Target, a bacterial DUF1330 domain-containing protein: MTSYLIGHITVKNDKLWQEYLTGVQESLIPFKSKIILRGPLVSVLTGKHEHNLVVVIEFHDQATLDNWYTSTKYQSLIPIRDKAADLVLMTY

Starting design, a 66-residue minibinder: SKEEELKEKIESLESMIANMKYDLEEVKGDPEFQKEDPEVQARIIKRMEEAIEEAEREVAEAKAQQ

Predicted starting complex, target first:
């Protein structure tokens, strides 16, 4: 069953954010995954939403997503991630 | 099936390569990045290029198994 990571992001430091993005893409190489949406928020049609960037990553299944998120490579990027941005990461 | 798994792996890697190449071009054209120390610029670009090369090797290996 296909699983999804959804991130809502506000970038604080563009250089660190790019370093994080490069690391994330490297970390995804061993996993069956696709980045299926990235980009700026265009508009909020209803409700409130405070972040201005979105990413959606499709994973083959939830186990693949979990294995990636807990991987040594991805975990090593978290200090850079937290300096680079405020974000919410969630799975579906 | 083994064939479906291999096809899915190739599609995943090709999608990832396209995203990495897009990011590389965006970084090279970014005025703020162009202001960085040249040594820092070269290191960041090299890391991005190495990630692309590794993913491309994975695609080639997977396609050779088809």
């Amino acid at each position: 069953m296909t699983s999804y990571l959804i991130g809502h992001i506000t970038v604080k430091n563009d250089k660190l954010w790019q370093e994080y993005l490069t690391g994330v893409q490297e970390s995804l190489i061993p996993f069956k995954s696709k980045i299926i949406l990235r980009g700026p928020l265009v508009s909020v049609l209803t409700g409130k939403h405070e972040h201005n960037l979105v990413v959606v990553i499709e994973f083959h299944d939830q186990a693949t997503l979990d294995n990636w998120y807990t991987s040594t490579k991805y975990q090593s990027l978290i200090p850079i991630r937290d300096k680079a941005a405020d974000l919410v990461l969630m799975t579906y | 099936s083994k064939e479906e798994e291999l096809k899915e792996k190739i599609e995943s890697l090709e999608s990832m390569i396209a995203n990495m190449k897009y990011d590389l071009e965006e970084v090279k054209g970014d005025p703020e990045f162009q202001k960085e120390d040249p040594e820092v610029q070269a290191r960041i670009i090299k890391r991005m290029e190495e990630a692309i090369e590794e993913a491309e090797r994975e695609v080639a290996e997977a396609k050779a198994q088809q």

The site comprised a helical stretch of the target from K15 to I29, the loop P30–K32, strand residues S33–I35 and R38, and nearby H60 and K73. The binder met it mainly with helix 1, which reached across the strand, loop and helix, and with helix 3, which lay against target T22, E26 and I29.

All structures and binding outcomes described here were computed, not measured. Each mutant carried one swap and was compared with the parent, the best design up to that point.

## Mutant 1: D23M

In binder helix 1, D23 formed a hydrogen bond with target Q25 and a salt bridge with target R38. With methionine there, predicted affinity fell sharply. The mutant could not be placed reliably on the target, probably because a hydrophobic side chain could replace neither polar interaction.

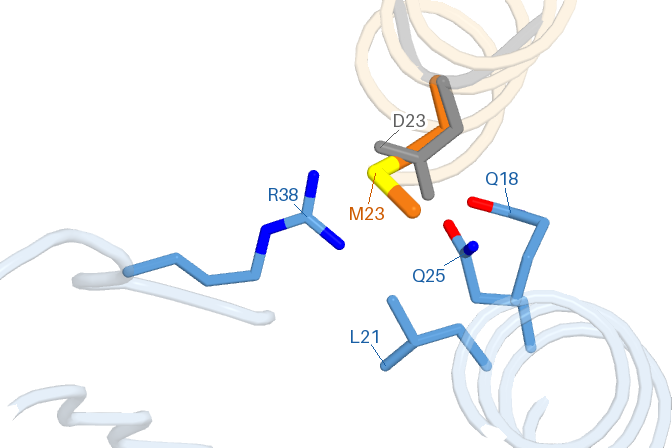
D23M laid onto the parent's pose, with the old side chain in gray, the new one in orange and target Q18, L21, Q25 and R38 in blue. In every panel, a dashed line is a polar contact in that particular model; the text goes by what most predictions agree on, which may be fewer bonds.

## Mutant 2: D23N

The same aspartate, partner of target Q25 and R38, was exchanged for its neutral amide. This mutant ranked far lower than the parent, and its binding mode was uncertain. Asparagine has nearly the same shape and can still form hydrogen bonds, so the two swaps together suggested that the negative charge facing R38 was what mattered.

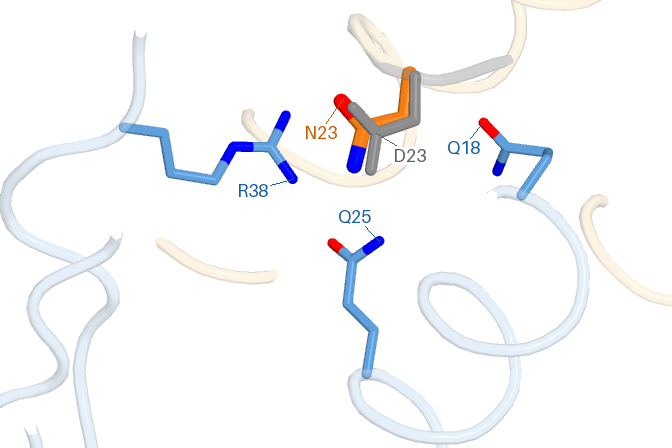
D23N laid onto the parent's pose, with target Q18, Q25 and R38.

## Mutant 3: E11Q

Binder E11, also in helix 1, had no persistent contact with the target. Its conversion to glutamine was predicted to be neutral and was not kept. Q11 found no steady partner either, consistent with a position whose charge contributed little to the interface.

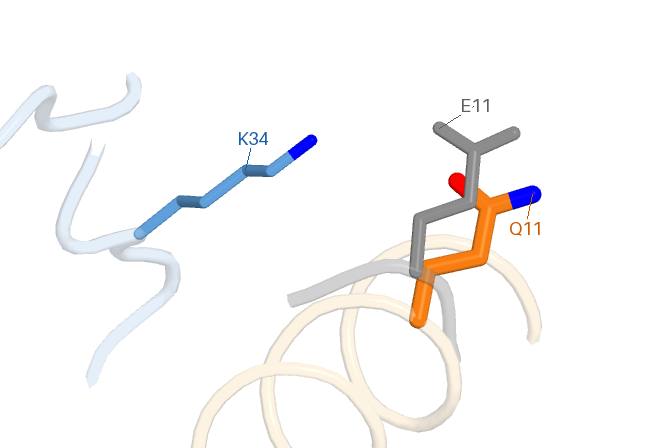
E11Q, shown with target K34.

## Mutant 4: A55L

Leucine replaced A55 of binder helix 3, whose methyl group rested on target I29. The swap was predicted to be strongly deleterious. No dependable model of the complex emerged, possibly because the helix passed too close to I29 to admit a larger side chain.

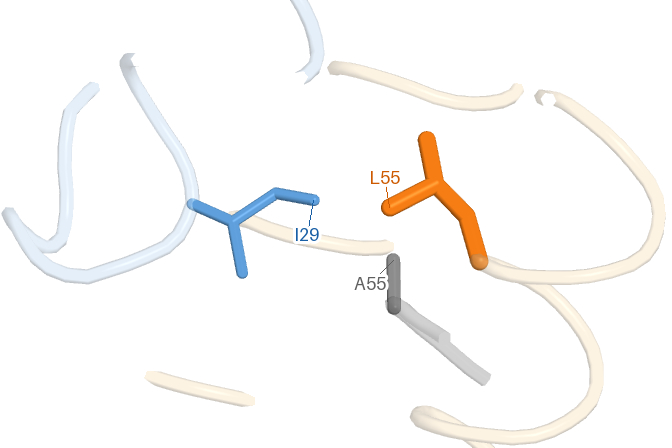
A55L, shown with target I29.

## Mutant 5: K9Y

Tyrosine was placed in binder helix 1 at K9, which had made no lasting target contact. Predicted affinity rose substantially, and this mutant became the parent. Y9 formed a hydrogen bond with the backbone of target I29 and packed against target K32. The rigid ring probably offered a surface for the lysine's aliphatic stem while holding the hydroxyl within reach of the backbone at the end of the target helix.

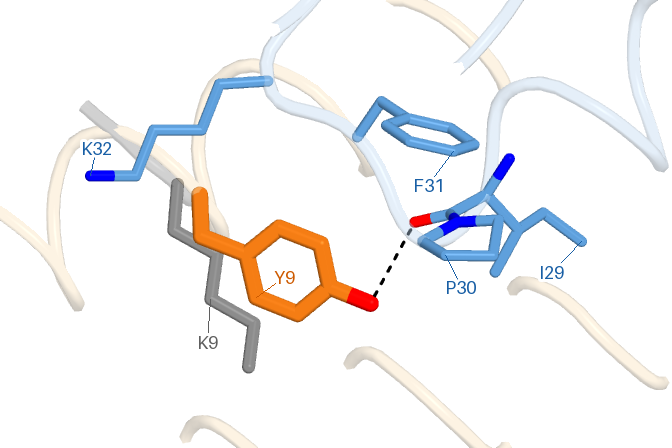
K9Y, with target I29, P30, F31 and K32.

## Mutant 6: A55Y

Binder A55, in contact with target I29, was changed to tyrosine. The mutant ranked far below the parent and had no well-defined placement on the target. As with leucine, excess bulk between the two helices was the likely cause.

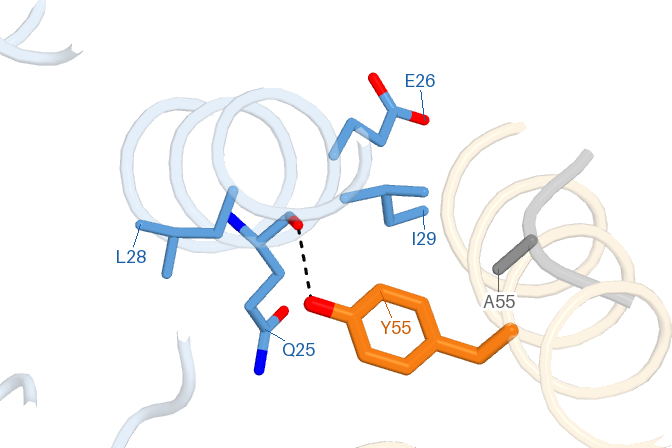
A55Y, with target Q25, E26, L28 and I29.

## Mutant 7: M16K

Lysine was substituted for M16, which extended from binder helix 1 onto target Q25, L28 and I29. A large fall in predicted affinity followed. K16 still touched L28 and I29, and it made hydrogen bonds to the backbone of target L28, F31 and S33 and to the S33 side chain. However, binder S12 lost its bond to the S33 backbone, and binder E58 lost contact with I29. The new bonds probably did not repay the cost of stripping water from a charged amine in a partly hydrophobic site.

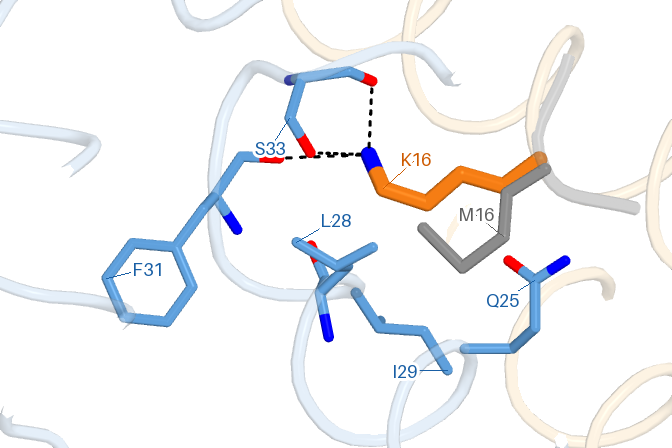
M16K, with target Q25, L28, I29, F31 and S33.

## Mutant 8: S12H

In binder helix 1, S12 lay against target K32 and hydrogen-bonded to the backbone of target S33. Histidine at this position was predicted to be deleterious. H12 nevertheless bonded to the backbone of target L28, I29, F31 and S33 and packed against F31, K32 and S33. These added contacts did not explain the result, although a small serine may simply have fitted beside the loop with less strain.

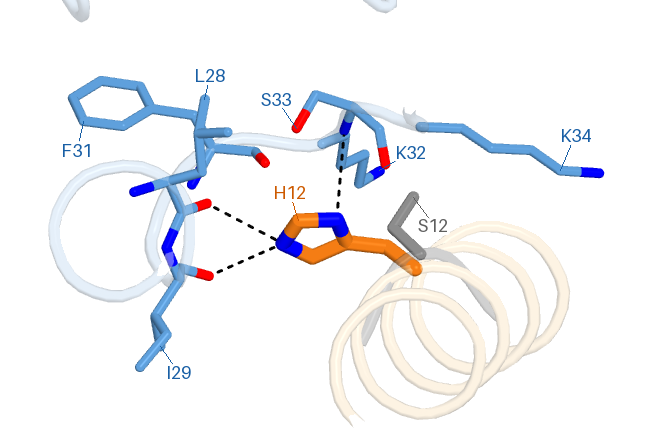
S12H, with target L28, I29 and F31 through K34.

## Mutant 9: M48T

Binder M48 in helix 3, which touched target Q18 in this parent, was replaced by threonine. Predicted affinity dropped steeply, and the complex could not be modelled with confidence. Threonine is shorter and, being β-branched, less suited to a helix, so it may have cost both reach and helical stability.

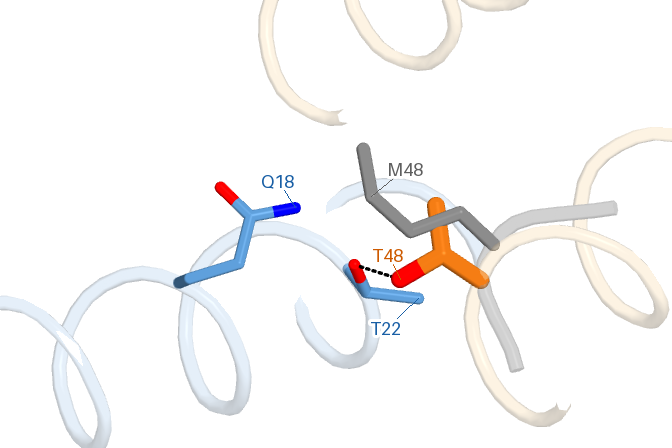
M48T, with target Q18 and T22.

## Mutant 10: Y9I

Isoleucine took the place of binder Y9, which bonded to the backbone of target I29 and leaned on target K32. This mutant ranked much lower than the parent. I9 kept the contact with K32 but had no hydroxyl for the hydrogen bond. Hydrophobic contact alone thus seemed insufficient, though the swap did not separate the value of the hydroxyl from that of the ring.

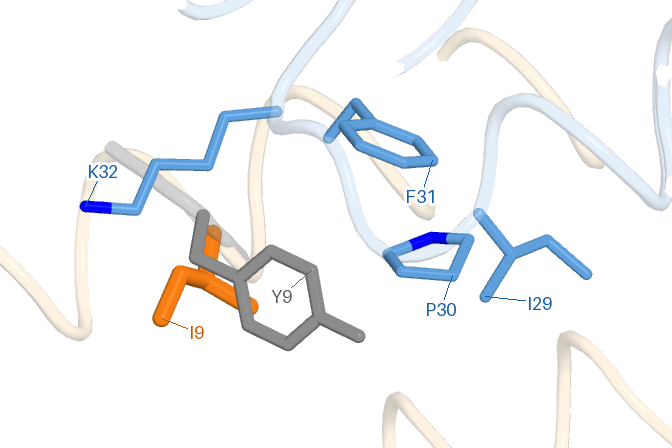
Y9I, with target I29, P30, F31 and K32.

## Mutant 11: R47M

R47 of binder helix 3 touched target T22 and formed a salt bridge with target E26, while lying near the like charge of target K73. Methionine left predicted affinity essentially unchanged, and the parent was retained. M47 packed against target E19 and T22, while binder S12 lost its hydrogen bond to the target S33 backbone. New packing and relief from repulsion may have roughly offset the lost polar interactions.

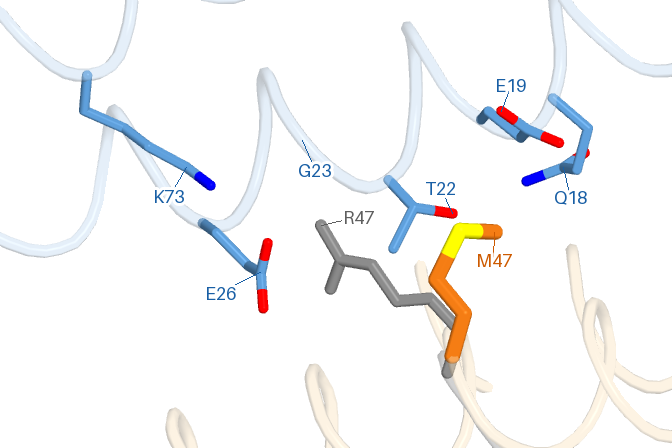
R47M, with target Q18, E19, T22, G23, E26 and K73.

## Mutant 12: E54Q

Binder E54 in helix 3 contacted target I29 and sat close to the negatively charged target E26. The glutamine mutant ranked level with the parent and was not carried forward. Q54 preserved the I29 contact and removed the pairing of like charges, which suggested that the repulsion had been mild.

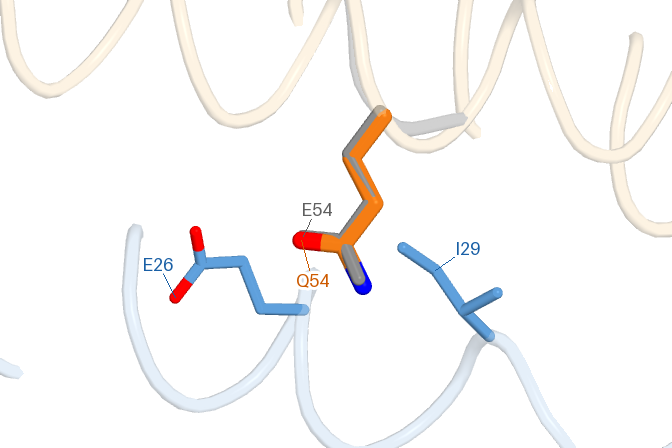
E54Q, with target E26 and I29.

## Mutant 13: E58A

One turn further along binder helix 3, E58 packed against target I29. Shortening it to alanine was predicted to be beneficial, and the design carrying K9Y+E58A became the parent. A58 only grazed I29, so added contact did not account for the gain. Removing a carboxylate from beside a hydrophobic residue may have helped, as may alanine's strong preference for helices.

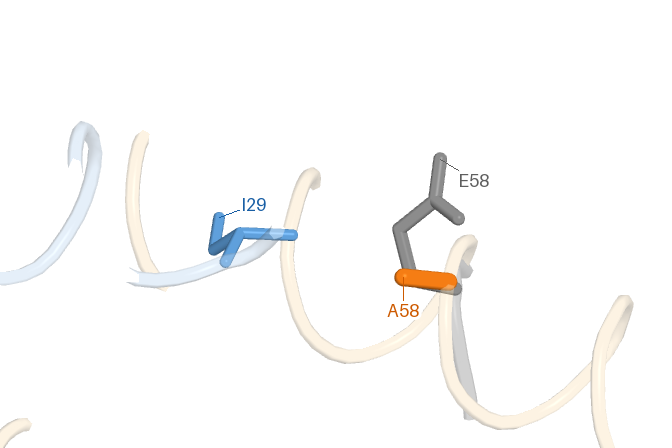
E58A, shown with target I29.

## Mutant 14: L13M

Methionine replaced L13, which met target I29 from binder helix 1. The mutant ranked lower than the parent. M13 still reached I29, but binder M16 no longer did, and binder E8 lost its packing against target K32 and H60. The longer, more flexible chain may have disturbed the seating of helix 1 despite its similar hydrophobicity.

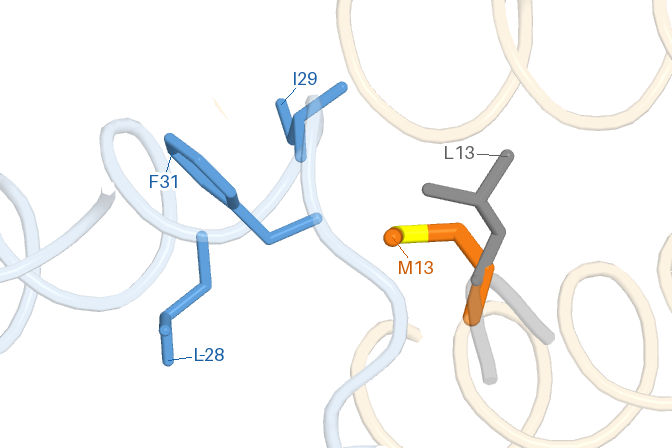
L13M, with target L28, I29 and F31.

## Mutant 15: A55M

Binder A55, still resting on target I29, was exchanged for methionine. Predicted affinity fell by a wide margin. M55 contacted target Q25 and I29, but binder M16 lost contact with Q25, and binder E8 lost both its hydrogen bond and its packing with target H60. Together with the leucine and tyrosine mutants, this suggested that extra bulk here, even when flexible, displaced the binder from its preferred position.

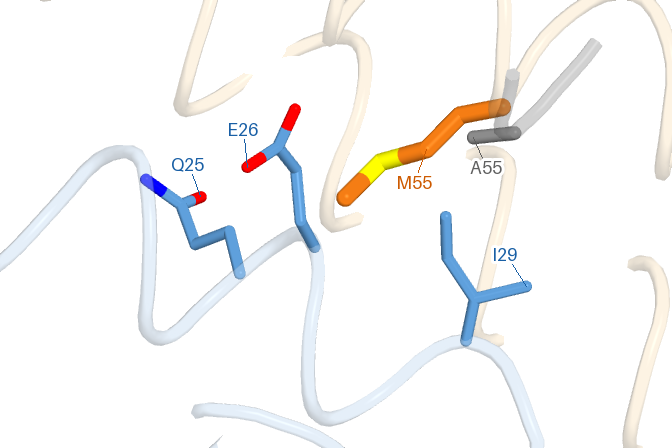
A55M, with target Q25, E26 and I29.

## Mutant 16: E54Q

Glutamine again replaced binder E54, now in the parent containing A58, where the glutamate still touched target I29 and lay near target E26. The swap was predicted to be neutral, and E54 stayed. Q54 retained the I29 contact as before, so removing the neighbouring binder charge at position 58 had apparently not made this one more important.

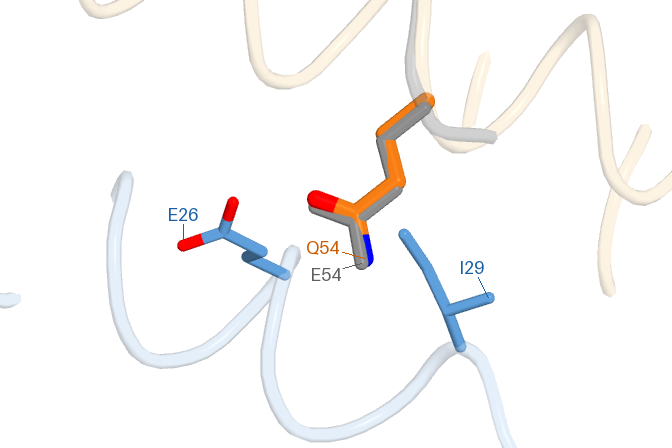
E54Q in the K9Y+E58A parent, with target E26 and I29.

## Mutant 17: A51V

Valine was introduced in binder helix 3 at A51, which lay against target E26. This mutant ranked higher and became the parent. V51 packed against both T22 and E26 of the target, and binder I44 gained a contact with target K15. The added methyl groups probably filled spare room along the target helix, room that seemed absent one turn away at binder position 55.

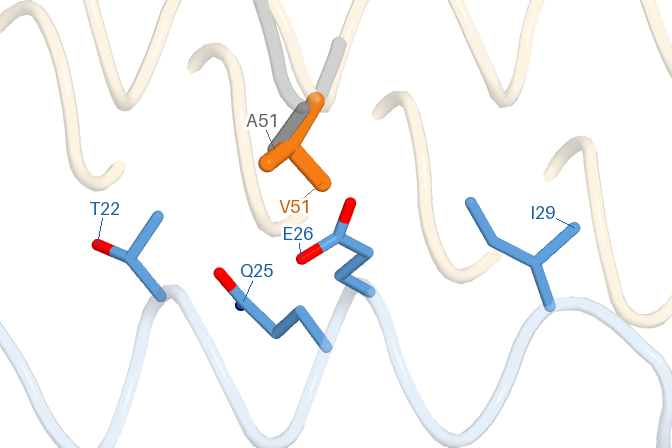
A51V, with target T22, Q25, E26 and I29.

## Final design

The best design overall carried K9Y+A51V+E58A. It ranked far higher than the starting design, and its interface was predicted with confidence.

Final sequence: SKEEELKEYIESLESMIANMKYDLEEVKGDPEFQKEDPEVQARIIKRMEEVIEEAERAVAEAKAQQ

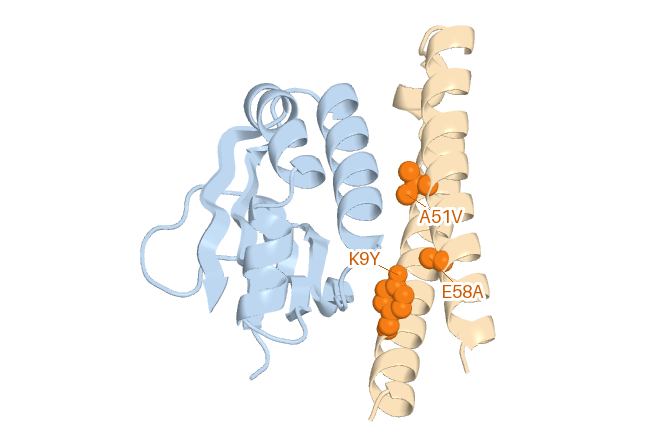
The final complex, with the target in pale blue, the binder in pale orange and the side chains of K9Y+A51V+E58A as orange spheres.

## What the target favored

On binder helix 1, the predictions favored a negative charge at position 23, facing target R38 and Q25, and a tyrosine at position 9, engaging target K32 and the I29 backbone. Between them, they favored a small serine at 12, and hydrophobic leucine at 13 and methionine at 16 over target L28 and I29.

On binder helix 3, they favored the long methionine at 48 against target Q18, a compact valine at 51 against target T22 and E26, and alanines at 55 and 58 beside target I29. Binder positions 11, 47 and 54 tolerated the uncharged replacements tried.

The predictions argued against neutralizing binder D23, enlarging A55, placing a charge at 16, or using isoleucine at 9, histidine at 12, methionine at 13 or threonine at 48. Overall, they favored side chains matched to the local space and polarity over those that merely added hydrogen bonds.